Reshaping a nanobody against 4-carboxymuconolactone decarboxylase

The target is 4-carboxymuconolactone decarboxylase from Rhodobacterales, possibly a single domain of it, with this sequence: MNSKIKLGMKTRKSVLGKDHLDKVSENITDLDKPFQEFITEYAWGNVWSNPKLSKRERSMLTLVILASQGSYEEFKLHVKACRNTETSPDDMIEAMMHVAIYAGLPKANSAIKLIKEEIKLWN

The binder is a 124-residue nanobody that starts as: QVQLQESGGGLVQTGGSLRLSCKASGRTFSRLALAWSRQAPGKQREFVASILWDEGRTYYSGSVKGRFTVSRDNAKETVYLQMNDLKPEDSAVYYCAALELLPGSLGGSFKIYWGRGTQVTVSS

The site on the target is mostly helical and mixes hydrophobic side chains with charged and polar ones. Residues are numbered sequentially along each chain, without an antibody numbering scheme. Every structure here is predicted, and every verdict on binding is computed from those structures rather than measured. Each design is made from, and compared with, the best one so far, called the parent sequence. The starting nanobody has no reliably modelled position on the target.

The first design has serine in place of Asp54, in the binder's CDR2 loop, where no contacts can yet be assigned. The predicted call is worse. Serine removes a negative charge and shortens the side chain, but the nanobody still finds no definite position, so the structure offers no explanation. Asp54 stays.

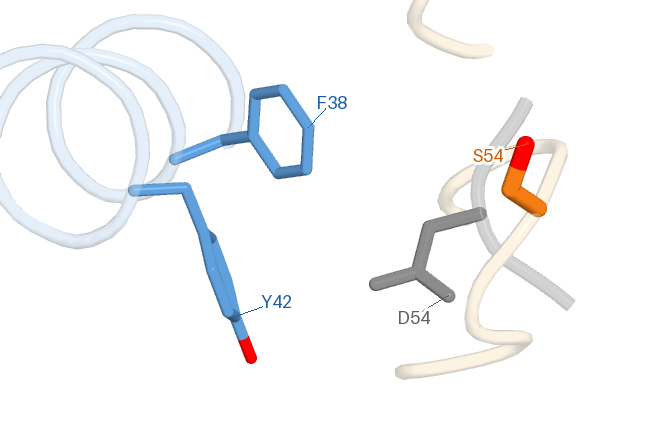
Serine in place of binder Asp54 near target Phe38 and Tyr42, with the old side chain gray, the new one orange and target residues blue. In every panel, a dashed line is a polar contact in that particular model; the text goes by what most predictions agree on, which may be fewer bonds.

The next design puts tyrosine in place of Gly107 in CDR3, another residue with no known partners. For binding to the target, this is predicted to be about neutral. The tyrosine lies against the target's His20, Glu74 and Leu77 and makes a backbone hydrogen bond to Arg12. These plausible contacts bring no overall gain, and the parent sequence is unchanged.

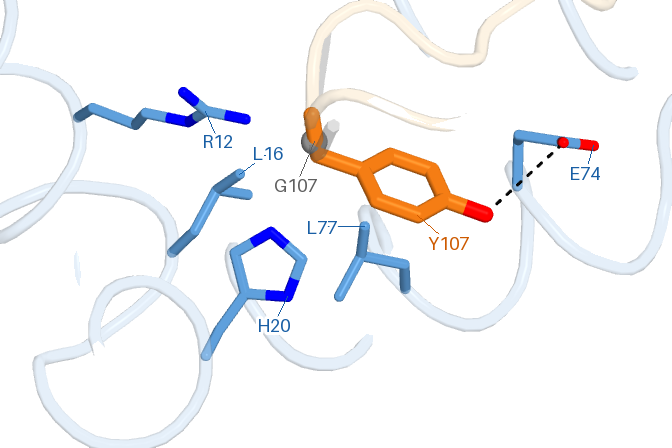
Tyrosine in place of binder Gly107, with target Arg12, Leu16, His20, Glu74 and Leu77.

Two replacements then come together, asparagine in place of Asp54 and isoleucine in place of CDR3's Pro103, neither of which has an established contact. With both present, the target is expected to be engaged about as well as by the parent sequence. The complex remains too uncertain to interpret, and neither replacement is kept.

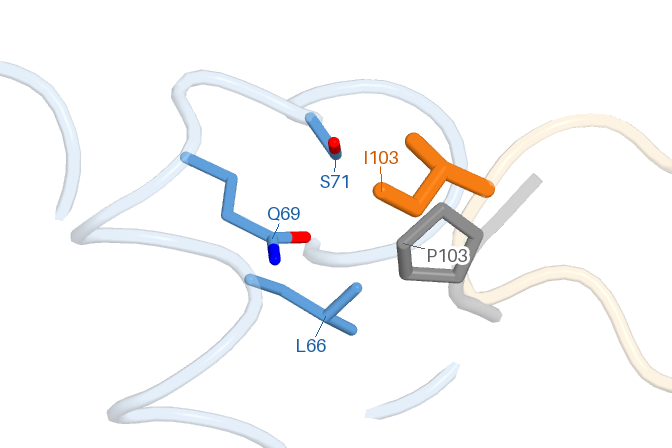
Isoleucine in place of binder Pro103, with target Leu66, Gln69 and Ser71.

Further along CDR3, valine goes in place of Phe110, whose partners are likewise undefined. The computed verdict is better. The nanobody now has a credible position, with Val110 resting on the target's Phe35. A compact hydrophobic side chain may fit beside that ring where a bulky one does not. This design becomes the parent sequence.

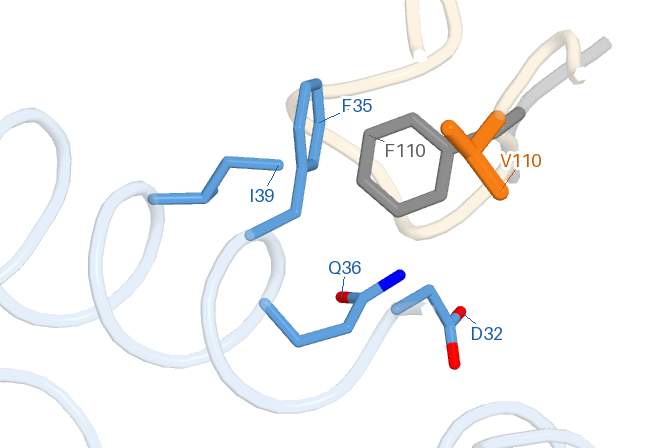
Valine in place of binder Phe110, with target Asp32, Phe35, Gln36 and Ile39.

The following design has lysine in place of Arg57 in CDR2 and alanine in place of Leu99 in CDR3. Arg57 forms a salt bridge with the target's Glu41, and Leu99 nestles against its Leu31, Asp32 and Phe35. The pair is predicted to be very harmful to binding, and the model no longer places the nanobody reliably. Lysine keeps the charge but has less reach and fewer hydrogen-bond donors, while alanine gives up most of leucine's hydrophobic surface. Either could be responsible, and both are discarded.

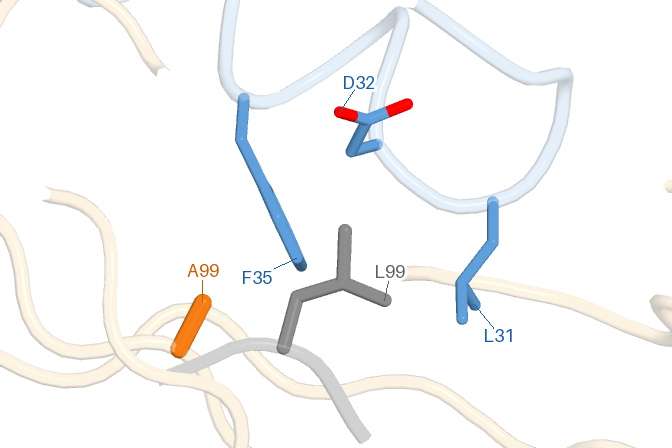
Alanine in place of binder Leu99, with target Leu31, Asp32 and Phe35.

Next comes serine in place of Pro103, which touches the target's Ser71. With serine there, the target is engaged less well in the prediction, and the binding position becomes uncertain. Proline restricts the backbone, so it may help hold CDR3 in shape. It is retained.

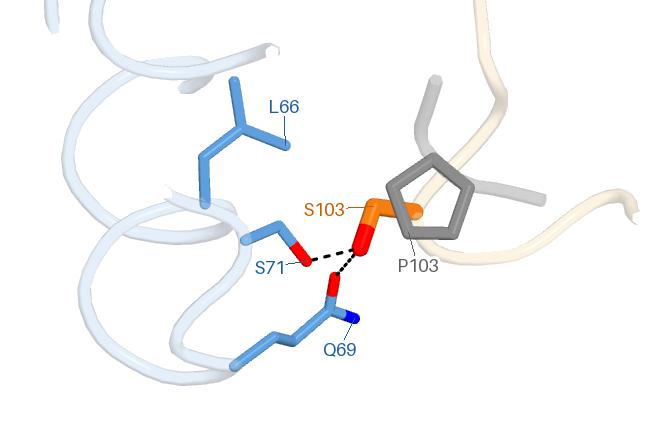
Serine in place of binder Pro103, with target Leu66, Gln69 and Ser71.

In CDR2, proline goes in place of Leu52, which leans on the target's Phe38. The predicted call is worse, and no dependable complex emerges. Proline lacks both leucine's reach and a backbone NH group, so it could weaken the contact with the ring or distort the start of the loop. Leu52 stays.

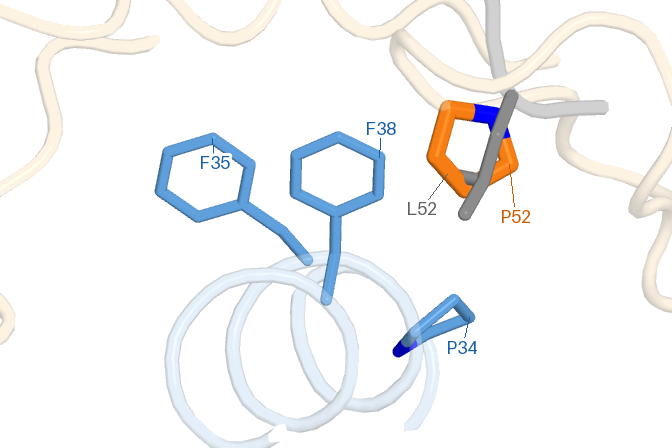
Proline in place of binder Leu52, with target Pro34, Phe35 and Phe38.

Another design puts arginine in place of Leu101, a CDR3 residue in contact with the target's Phe35. For binding, this is expected to be harmful, and the nanobody's position is again unresolved. A likely reason is that a charged group is costly to bury on a hydrophobic patch. The parent sequence keeps its leucine.

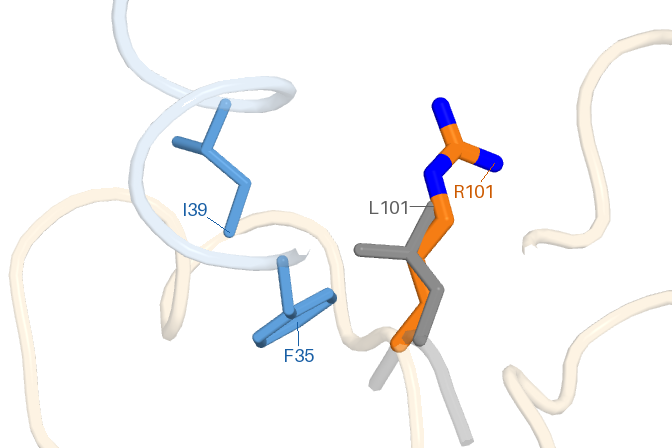
Arginine in place of binder Leu101, with target Phe35 and Ile39.

Phenylalanine in place of Pro103 is then combined with valine in place of Leu106. The proline meets the target's Ser71, while the leucine lies on Ile39 and makes backbone hydrogen bonds to Arg12 and Trp44. With these replacements, modelled engagement is poorer than the parent's, and no new contacts can be trusted. Losing proline could again be the cost, or valine, which branches close to the backbone, could disturb those hydrogen bonds. Neither is carried forward.

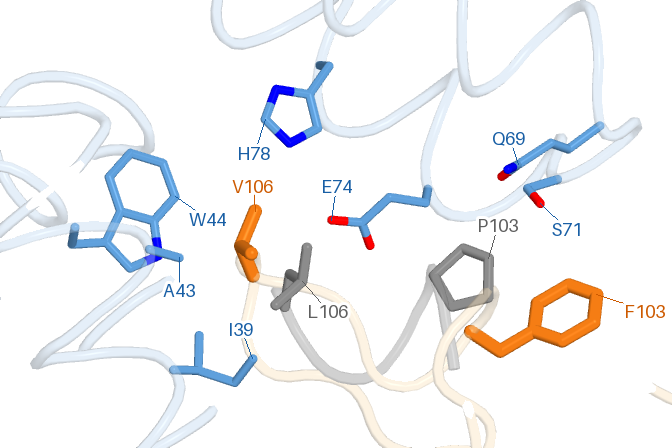
Valine in place of binder Leu106 and phenylalanine in place of Pro103, with target Ile39, Ala43, Trp44, Gln69, Ser71, Glu74 and His78.

Tyrosine in place of Gly107 now returns, in a parent sequence that carries Val110. Here the glycine makes only a backbone hydrogen bond to the target's His20. The computed verdict is far better. Tyr107 keeps that bond, settles among the target's Leu16, Glu74, Leu77 and His78, and also hydrogen-bonds to His78. Elsewhere, binder Ser105 takes over from Leu106 against target Ile39, and binder Ala33 leaves target Phe35.

The ring probably fills a partly hydrophobic hollow that glycine leaves empty. Since the same replacement made little difference alongside Phe110, its benefit seems to depend on Val110 letting the loop seat properly. A neutral replacement can deserve another try once its surroundings change. This design becomes the parent sequence.

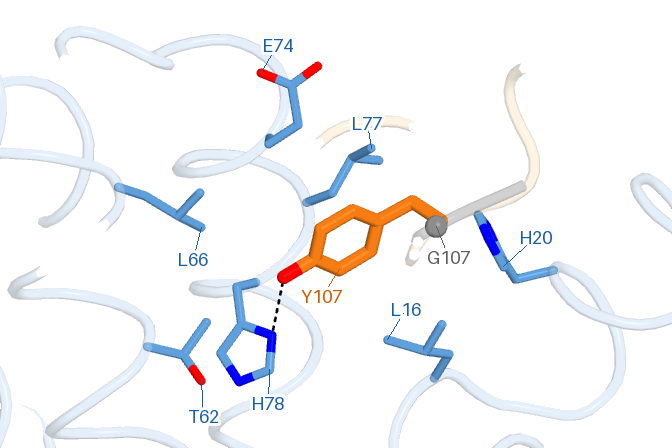
Tyrosine in place of binder Gly107, with target Leu16, His20, Thr62, Leu66, Glu74, Leu77 and His78.

Back in CDR2, serine goes in place of Gly56, which has no consistent contact with the target. The effect on binding is predicted to be negligible. Serine finds no lasting partner either, as suits a position outside the interface, and glycine remains.

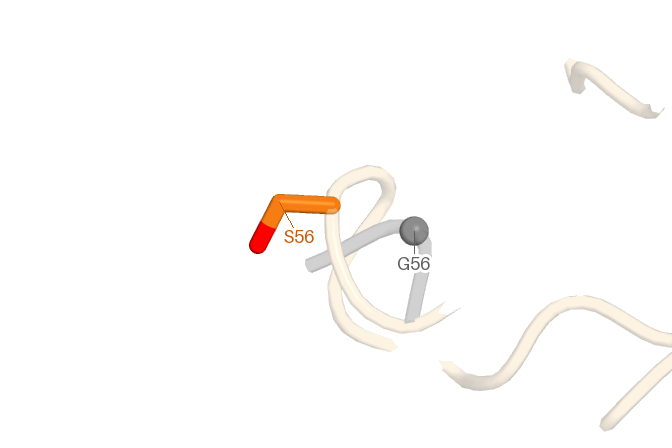
Serine in place of binder Gly56, with no target residue near enough to draw.

The next design has phenylalanine in place of Leu52 and isoleucine in place of Tyr107. Leu52 now covers the target's Pro34 and Phe38, and Tyr107 occupies its hollow beside His78. With both replacements, the target is expected to be engaged far less well. Phe52 keeps leucine's partners and adds Phe35. Ile107 touches Leu16, His20 and Leu77 and makes backbone hydrogen bonds to Arg12 and His20, but loses Glu74 and His78.

Among other shifts, binder Arg57 trades its salt bridge with target Glu41 for contact with Tyr42, and binder Val110 leaves target Asp32. Isoleucine may fill the hollow poorly, or the larger Phe52 may displace CDR2. The two cannot be separated, and both are dropped.

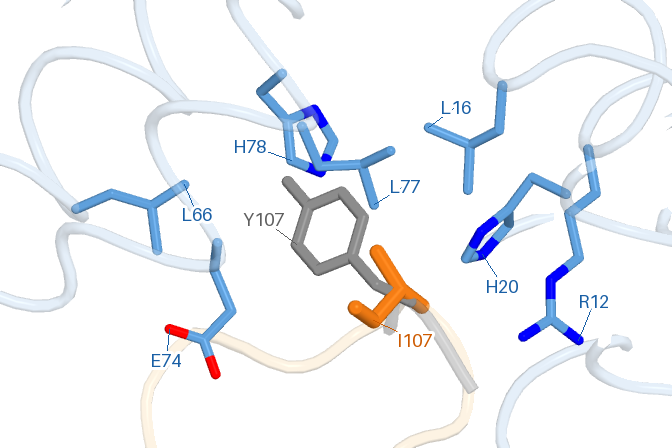
Isoleucine in place of binder Tyr107, with target Arg12, Leu16, His20, Leu66, Glu74, Leu77 and His78.

A single replacement follows, glutamate in place of Tyr107, whose ring lies among the target's Leu16, Glu74, Leu77 and His78. The predicted call is far worse. Glu107 still touches Leu16, Leu77 and His78 and preserves the hydrogen bonds to His20 and His78, but both it and binder Pro103 lose contact with Glu74. The likely trouble is a negative charge set beside leucines and close to an acidic target residue. Similar contacts can hide very different chemistry. Tyr107 stays.

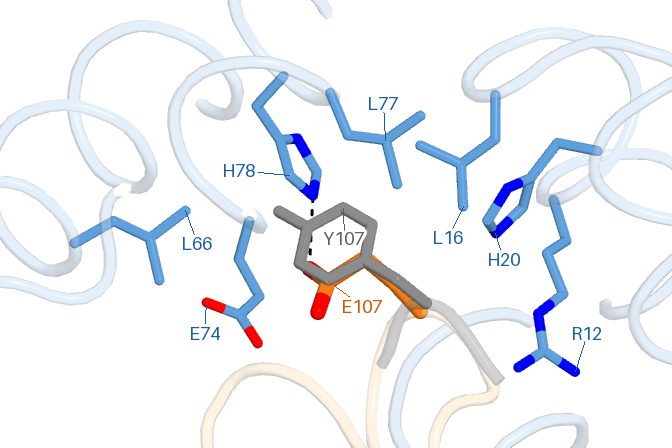
Glutamate in place of binder Tyr107, with target Arg12, Leu16, His20, Leu66, Glu74, Leu77 and His78.

Two CDR3 leucines change next, with serine in place of Leu102 and alanine in place of Leu106. Leu102 has no regular target partner, while Leu106 touches the target's Trp44 and makes backbone hydrogen bonds to it and Arg12. For binding, the pair is predicted to be beneficial. Ala106 keeps all those interactions and Ser102 gains none, so the contacts do not explain the improvement. Smaller side chains may ease crowding in the loop, but neither replacement can be credited alone. Both enter the parent sequence.

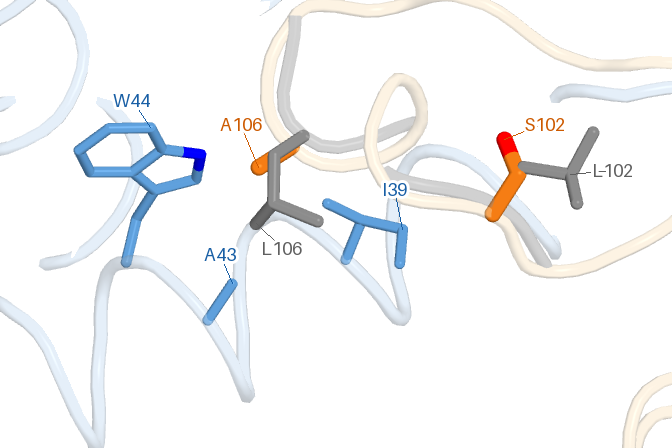
Alanine in place of binder Leu106 and serine in place of Leu102, with target Ile39, Ala43 and Trp44.

Valine in place of Leu52 is then paired with aspartate in place of Tyr107. As before, the leucine covers the target's Pro34 and Phe38, and the tyrosine sits among Leu16, Glu74, Leu77 and His78. With these replacements, modelled engagement is far poorer, and the nanobody loses its defined position. Aspartate plausibly repeats glutamate's charge problem, though the shorter valine may also contribute. Neither is kept.

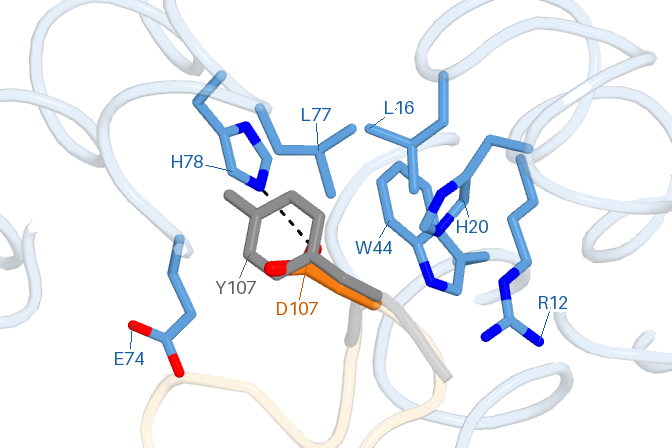
Aspartate in place of binder Tyr107, with target Arg12, Leu16, His20, Trp44, Glu74, Leu77 and His78.

The best design overall carries Ser102, Ala106, Tyr107 and Val110, all in CDR3. It has a confidently modelled interface and is predicted to bind far better than the start. Its sequence is: QVQLQESGGGLVQTGGSLRLSCKASGRTFSRLALAWSRQAPGKQREFVASILWDEGRTYYSGSVKGRFTVSRDNAKETVYLQMNDLKPEDSAVYYCAALELSPGSAYGSVKIYWGRGTQVTVSS

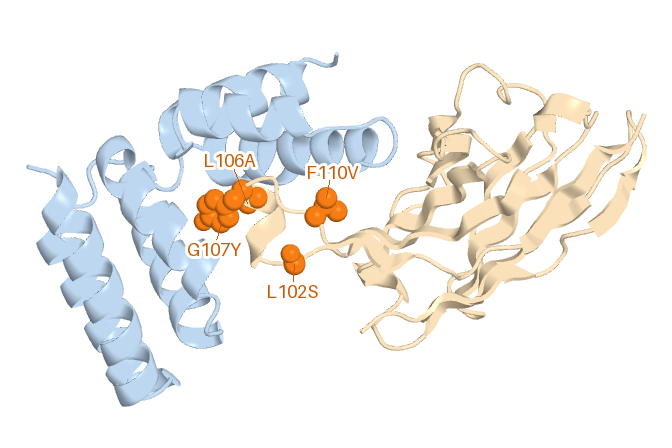
The final complex, with the target pale blue, the binder pale orange and the side chains that differ from the start as orange spheres.

For this target, the predictions favor hydrophobic cover over its Leu31, Pro34, Phe35 and Phe38. The binder supplies this through Leu52, Trp53 and Tyr59 in CDR2, Leu99, Ile112 and a compact valine at 110 in CDR3, and framework residues Phe47 and Trp114. With Val110 present, they strongly favor tyrosine at 107, an uncharged ring that lies against target Leu16 and Leu77 and hydrogen-bonds to His78. Backbone hydrogen bonds from binder positions 106 to 108 reach target Arg12, Trp44, His20 and Gln36, and alanine suffices at 106, at least alongside Ser102. Binder Arg57, paired with target Glu41, is worth preserving, as is proline at 103.

The predictions disfavor an acidic residue at binder position 107, arginine at 101, proline at 52, and serine at 103 or, in the starting sequence, at 54. They also disfavor shrinking Leu99 while replacing Arg57, and changing Leu52 and Tyr107 together.